# Mutating a nanobody against a Methylibium protein

The target was the bacteriocin-protection protein from Methylibium, or possibly one domain of it.

Target sequence: MPGDTLPPHAVEAADRAAWRRWLSRHQGQANGVWLVMARKGSDHEAPTLDEAIDEALCFGWIDSKQGRLDERRSLLWFAPRKPKSAWSGPHQRRAEALEAAGLMQPAGQAKVDEARRSGLWHKPPA

Starting nanobody, numbered sequentially along the chain: QVQLVESGGGLAKPGGSLRLSCVATGTIFNIDAMGWYRQAPGKDRELVAEIKDDGNTNYADSVKGRFTISRDDAKNAVYLQMSDLKSEDTAVYYCNIIEVTRSSGIIRFTSYWGQGTRVTVSS

Backbone model:
């Protein structure tokens, strides 16, 4: 049954709260996971793209490559942010919004703080 | 089918107390966490408190020291004791239970939500 089977290291989460709970429990692991996402117009239960990325940042994780699973579902790879990875402008803005909202978790804050100390963080326009 | 029933909301004055209760009906096999979220008018739903399967708790900074979450596994119930209530605590409060299941090597996190109970804090 090709295409009907989730790949190794796949996680299904019904919504943002479920995805946050998975991250909270597994944030310390070295390996990434494929998060199952809903394709546009699909009835598959999943967090939205923005929700998934925001929660990952809270725990020091980051999205990257995409994959296809079937007509209803896609895949997004999440992994712990590597120490010397660059911070994009959009990721910086998301992190700052999460800090301001009090949502950033210790692991995510540590990644942001490290980037600021090491010069990998670009100051947003005043 | 699983249903979460919240109770204990209502009107309170600043400095007052309320106790929210949530009881699950139906079968939930492996509860990973139970918690309370709230949504104030014009705002997104936010986590207030959660209690994990190992008993560890987590609180939003805005309620820490004033609210206490607890659970009763025999009843599949979760409670939120709210003390020193403030006007900014006014919101609809939602119970949440996270179930973890494993099928064919896939880990699934399922989220159950109550219908909400209103808490109003006004002078």
């Amino acid at each position: 049954m090709p295409g009907d089977t989730l790949p190794p290291h796949a996680v299904e989460a019904a919504d943002r709260a479920a995805w946050r709970r998975w991250l909270s429990r597994h944030q310390g692991q070295a390996n990434g996971v494929w998060l199952v996402m809903a394709r546009k117009g699909s009835d598959h239960e999943a967090p939205t793209l923005d929700e998934a990325i925001d929660e990952a940042l809270c725990f020091g994780w980051i999205d990257s490559k995409q994959g296809r699973l079937d007509e209803r579902r896609s895949l997004l790879w999440f992994a712990p942010r590597k120490p010397k990875s660059a911070w994009s402008g959009p990721h910086q803005r998301r992190a700052e919004a999460l800090e301001a909202a009090g949502l950033m978790q210790p692991a995510g804050q540590a990644k942001v703080d490290e980037a600021r100390r090491s010069g990998l963080w670009h100051k947003p326009p005043a | 089918q699983v249903q979460l029933v919240e109770s204990g909301g209502g009107l309170a004055k600043p400095g007052g107390s309320l106790r929210l209760s949530c009881v699950a009906t139906g079968t939930i096999f492996n509860i990973d966490a139970m918690g309370w979220y709230r949504q104030a008018p014009g705002k997104d739903r936010e986590l207030v408190a959660e209690i994990k399967d190992d008993g560890n708790t987590n609180y939003a900074d805005s309620v820490k020291g004033r609210f206490t979450i607890s659970r009763d596994d025999a009843k599949n119930a979760v409670y939120l004791q709210m003390s020193d209530l403030k006007s900014e605590d006014t919101a609809v409060y939602y119970c949440n239970i996270i179930e973890v299941t494993r099928s064919s090597g896939i880990i699934r996190f399922t989220s159950y939500w109550g219908q909400g109970t209103r808490v109003t804090v006004s002078s």

All structures and shifts in binding described here came from computation, not from experiments.

Round 1. The nanobody mutations K52->F and F109->L gave a predicted gain and together formed the new baseline. In the CDR2 loop, K52 had held a positive charge beside the target's R21, and phenylalanine kept that contact without the repulsion. In CDR3, L109 preserved the backbone hydrogen bonds to target E12 and A14 and still rested against W22, but lost packing with A18 and R21. Relief of the charge clash was the likelier benefit, though neither mutation was tested alone.

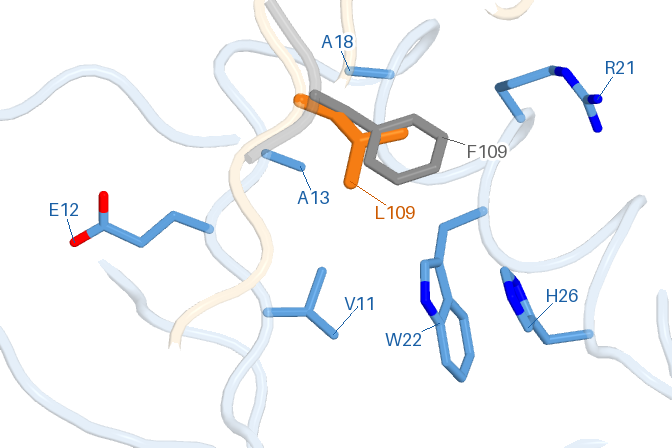
F109->L near target A18, R21 and W22, with the old side chain in gray, the new one in orange and target residues in blue. Only one of the repeated predictions is pictured each time, with dashes for its possible hydrogen bonds; the discussion ignores those that don't recur across predictions.

Round 2. With D32->F and F52->N, the nanobody became a better predicted binder, and both mutations were kept. D32, in CDR1, had formed a salt bridge with target R25. The new ring lay against R21, W22, R25 and H26, a patch whose aromatic rings and long arginine side chains suit a flat, nonpolar partner. N52 only grazed the target, while nanobody Y37, L47 and L109 picked up contacts with target A17, R20 and A13, respectively. The broader packing plausibly outweighed what was given up.

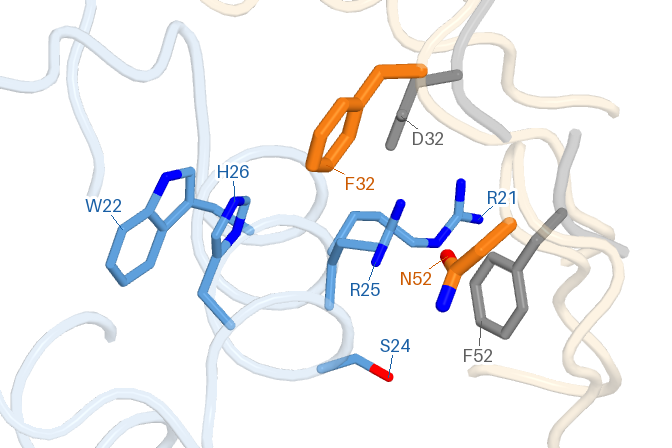
D32->F and F52->N beside target R21, W22, S24, R25 and H26.

Round 3. Combining D53->E, T110->Y and S111->I caused a large predicted loss, leaving the baseline in place. Nanobody D53 had paired with target R25, S111 had hydrogen-bonded to D15, and T110 had only brushed A14. The variant could not be placed reliably on the target, so its contacts were unknown. Isoleucine lacks serine's hydroxyl, which offered one possible explanation.

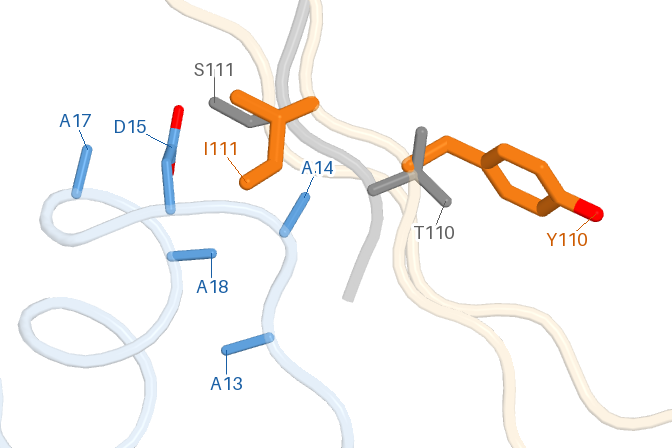
S111->I and T110->Y near target A14, D15 and A18, overlaid on the baseline pose.

Round 4. After N52->T and I107->Y, predicted binding was sharply reduced, and the pair was dropped. Nanobody I107 had hydrogen-bonded through its backbone to A10 and E12 in a target strand, whereas N52 had made little contact. No dependable binding arrangement emerged. Tyrosine can make the same backbone bonds, so the old contacts did not explain the result.

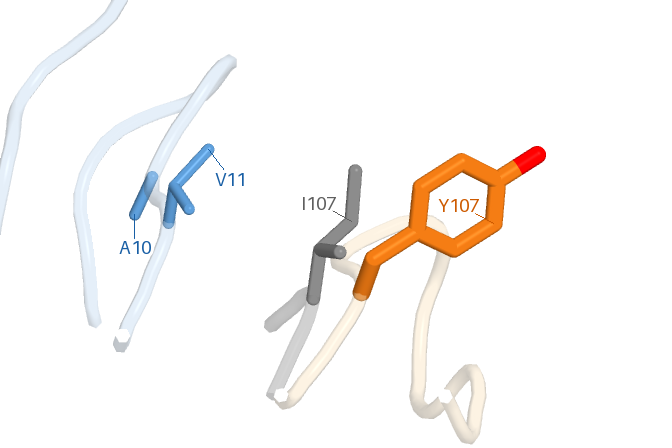
I107->Y beside target A10 and V11, overlaid on the baseline pose.

Round 5. The variant carrying I98->V and R108->Q was far less likely to bind, by the model, and was set aside. In CDR3, I98 had nestled against target A18 and R21, and R108 had formed a salt bridge with E12. The new complex was too uncertain to read, but a shorter nonpolar side chain and a missing positive charge could have loosened the hold on both helix and strand.

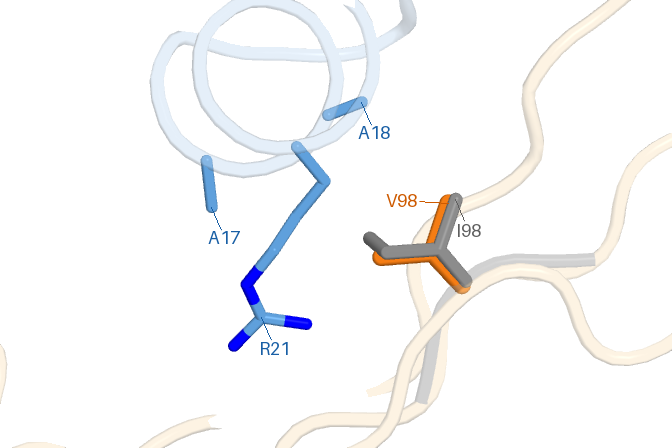
I98->V near target A17, A18 and R21, superimposed on the baseline pose.

Round 6. Next came N96->T and S111->I, a much poorer predicted binder that was not kept. Both nanobody residues had supplied hydrogen bonds, N96 to target R21 and S111 to D15. The model found no convincing fit. Threonine may have been too short to reach R21, and isoleucine again put a nonpolar group where an acidic side chain had found a polar partner.

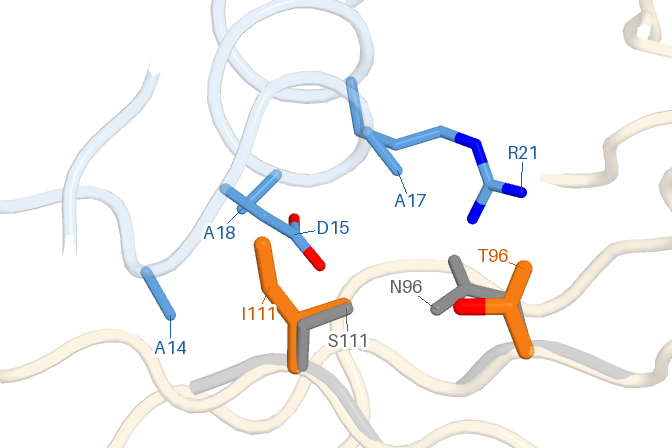
N96->T and S111->I near target D15, A18 and R21, laid onto the baseline pose.

Round 7. E50->L with D54->N brought a steep predicted loss, so the baseline stood. In CDR2, E50 had made salt bridges to target R20 and R21, and D54 to R25. The variant's position was unresolved, but both mutations removed negative charge facing an arginine-rich helix, a likely cause of the loss.

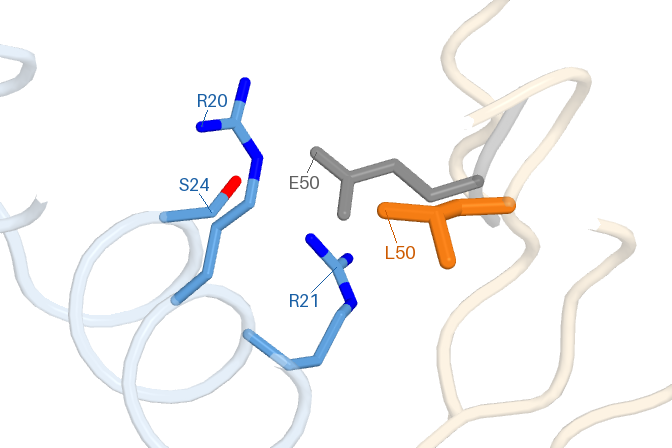
E50->L beside target R20, R21 and S24.

Round 8. Pairing I107->R with S111->N greatly reduced predicted binding, and neither was retained. The original residues had bonded to the target's strand backbone and to its D15, respectively, and no trustworthy structure showed what replaced those contacts. Arginine may have been a poor neighbor for the nonpolar A10 and V11, while asparagine, although polar, has a different reach from serine.

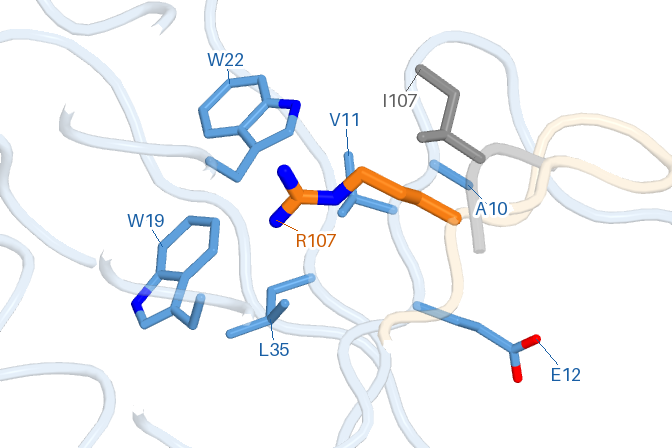
I107->R near target A10, V11, E12 and W22, overlaid on the baseline pose.

Round 9. M34->E and I107->N made a far poorer predicted binder, which was discarded. Nanobody N107 kept the backbone bonds to target A10 and E12, E34 skimmed R21 as methionine had, and R108 even gained a salt bridge to target D4. These contacts did not account for the loss. Position 34 usually points into a nanobody's core, where a charge would be costly, and position 107 may have needed a nonpolar side chain.

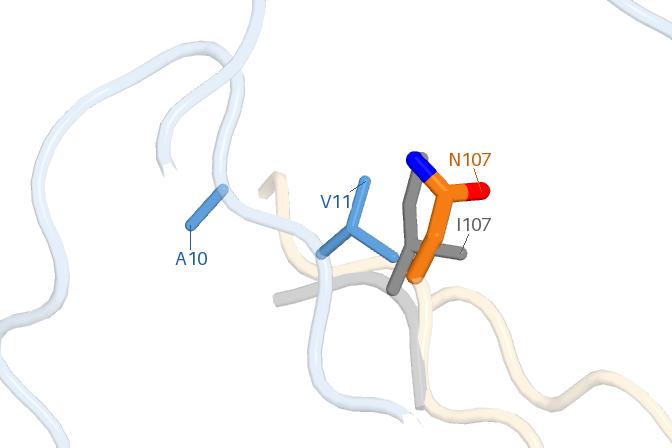
I107->N next to target A10 and V11.

Round 10. The CDR1 mutations M34->D and G35->Q led to a large predicted loss and went no further. Both original residues had only lightly touched target R21, and the variant had no well-defined placement. Lost contacts explained little here, though a buried charge or crowding where glycine had been could have disturbed the nanobody itself.

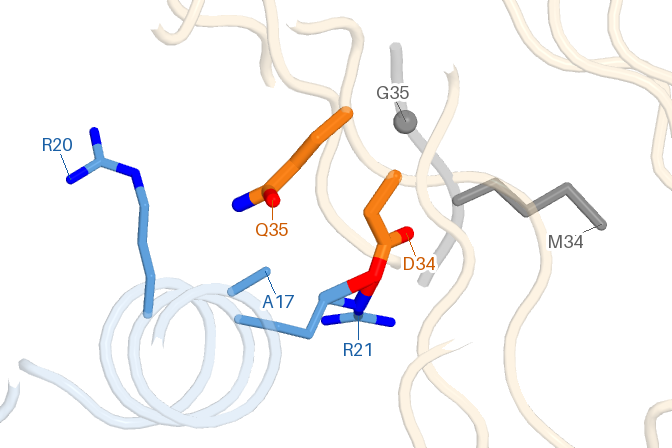
M34->D and G35->Q near target A17, R20 and R21.

Round 11. With E50->D and I98->L, the model rated the nanobody much less likely to bind, and the baseline held. The shorter D50 kept the salt bridge to target R21 but lost the one to R20. L98 still touched A18 and R21, yet the nanobody shifted and its L47 came away from R20. Even with charge and nonpolar character conserved, length and shape appeared to matter.

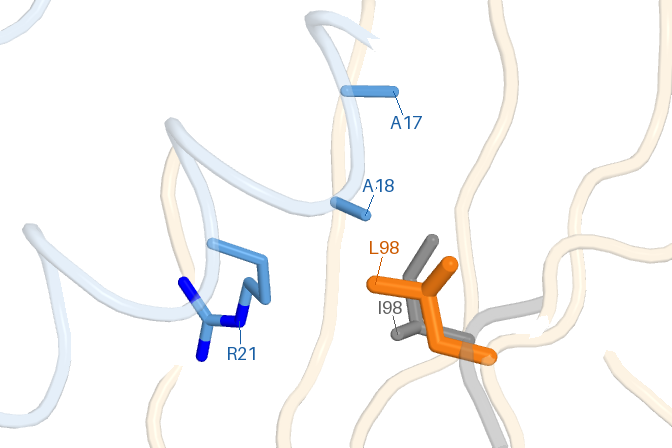
I98->L beside target A17, A18 and R21.

Round 12. Introducing G35->L and L109->G severely reduced predicted binding, so both were rejected. Nanobody L109 had tucked against target A13, A18 and W22 while its backbone bonded to E12 and A14. The model could not settle on a complex. Glycine would have emptied that nonpolar site and made the loop floppier, while leucine at 35 may have crowded the space near target R21.

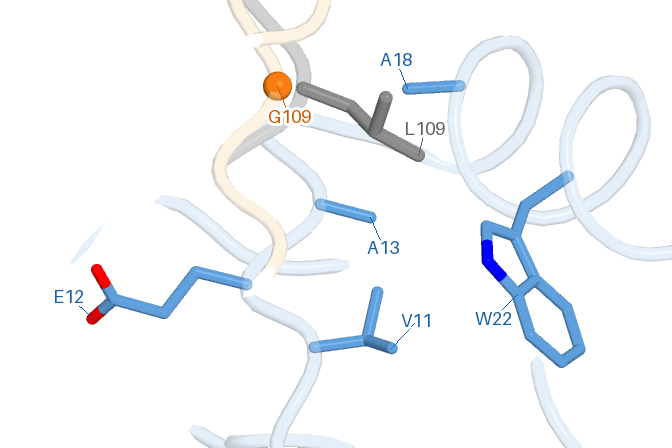
L109->G among target A13, A18 and W22, superimposed on the baseline pose.

Round 13. F29->L, N52->F and T110->R together improved predicted binding, and all were carried forward. The restored F52 lay against target R21 and R25, which asparagine had scarcely reached. Position 29 had no stable target contact before or after, and position 110 still only brushed A14. Nanobody M34 gained a backbone hydrogen bond to R21, and N56 packed against R25. Meanwhile, nanobody Y37, L47 and D53 lost their contacts with A17, R20 and R25. The ring against the arginines was a plausible contributor, but its effect was not isolated.

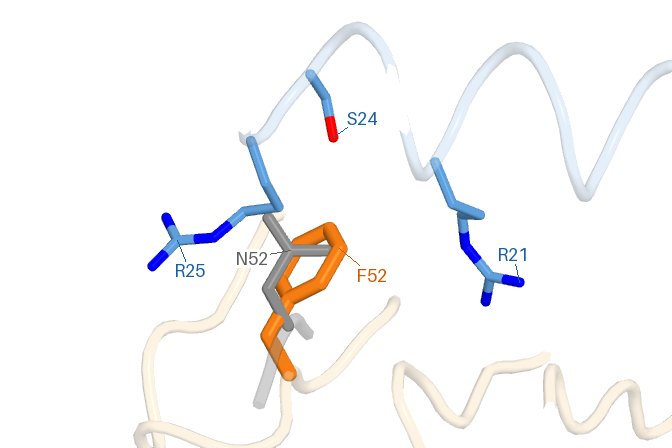
N52->F beside target R21, S24 and R25.

Round 14. The CDR3 mutations N96->H, R108->W and R110->V produced a heavy predicted loss and were not adopted. N96 had hydrogen-bonded to target R21, R108 had paired with E12, and R110 had hardly met A14. The new contacts could not be established, but tryptophan cannot form a salt bridge, and histidine may not have matched asparagine's bonding geometry.

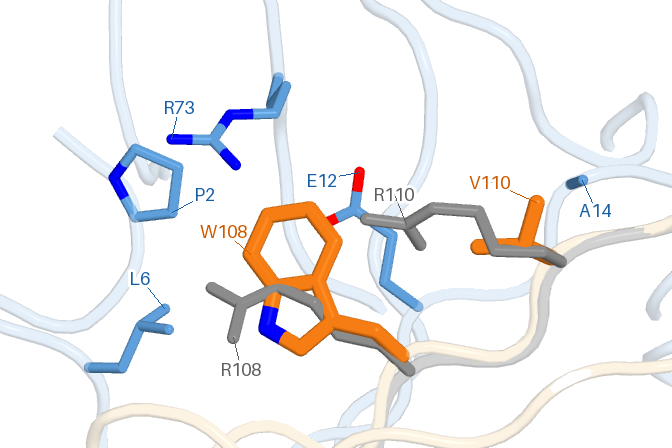
R108->W and R110->V near target L6, E12 and A14.

Round 15. I106->M plus L109->Y yielded a much poorer predicted binder, and the baseline was unchanged. Nanobody I106 had leaned on target L6, and L109 had occupied the site between A13, A18 and W22. No reliable complex was obtained. Phenylalanine had fitted at 109 in the starting design, so a ring alone was an incomplete explanation. Tyrosine's hydroxyl or the flexible methionine could have been responsible.

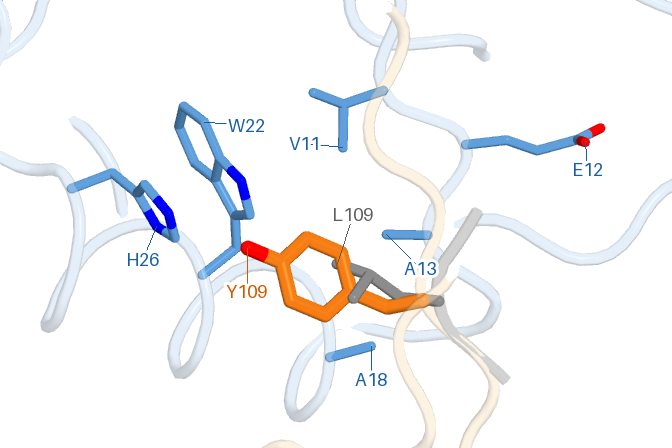
L109->Y near target A13, A18 and W22, laid onto the baseline pose.

The best design came from round 13 and was a far better predicted binder than the start, with a confidently modelled interface. Its net mutations were F29->L, D32->F, K52->F, F109->L and T110->R.

Final sequence: QVQLVESGGGLAKPGGSLRLSCVATGTILNIFAMGWYRQAPGKDRELVAEIFDDGNTNYADSVKGRFTISRDDAKNAVYLQMSDLKSEDTAVYYCNIIEVTRSSGIIRLRSYWGQGTRVTVSS

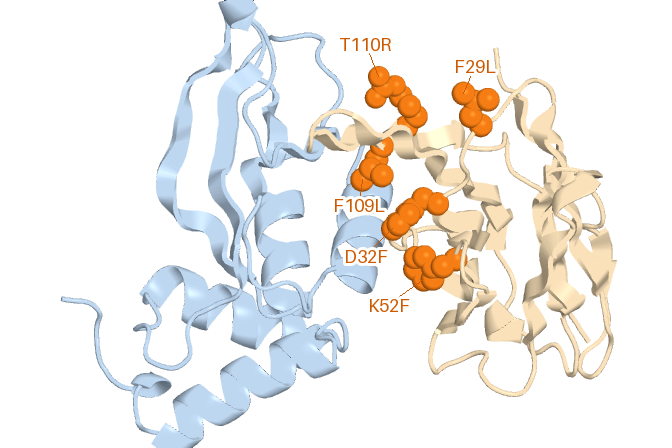
The whole final complex, with the target in pale blue, the nanobody in pale orange and side chains that differ from the start as orange spheres.

Against this target, the predictions favored gripping a helix and its neighboring strand together. Around the target's R21 and R25, that meant aromatic rings at nanobody positions 32 and 52, glutamate at 50, aspartate at 54, a hydrogen-bonding asparagine at 96 and a nonpolar isoleucine at 98.

Along the strand, they favored backbone pairing through nanobody G105, I107 and L109, with branched nonpolar side chains at 106, 107 and 109. A positive charge at 108 met target E12, and hydrogen-bond donors at 111 and 113 met D15.

Because mutations always came in groups, the warnings were tentative. The predictions argued against a positive charge at 52, neutralizing the acids at 50 and 54, acids at 34, bulk at 35, replacing the isoleucine at 107, and giving up the polar contacts at 96, 108 and 111.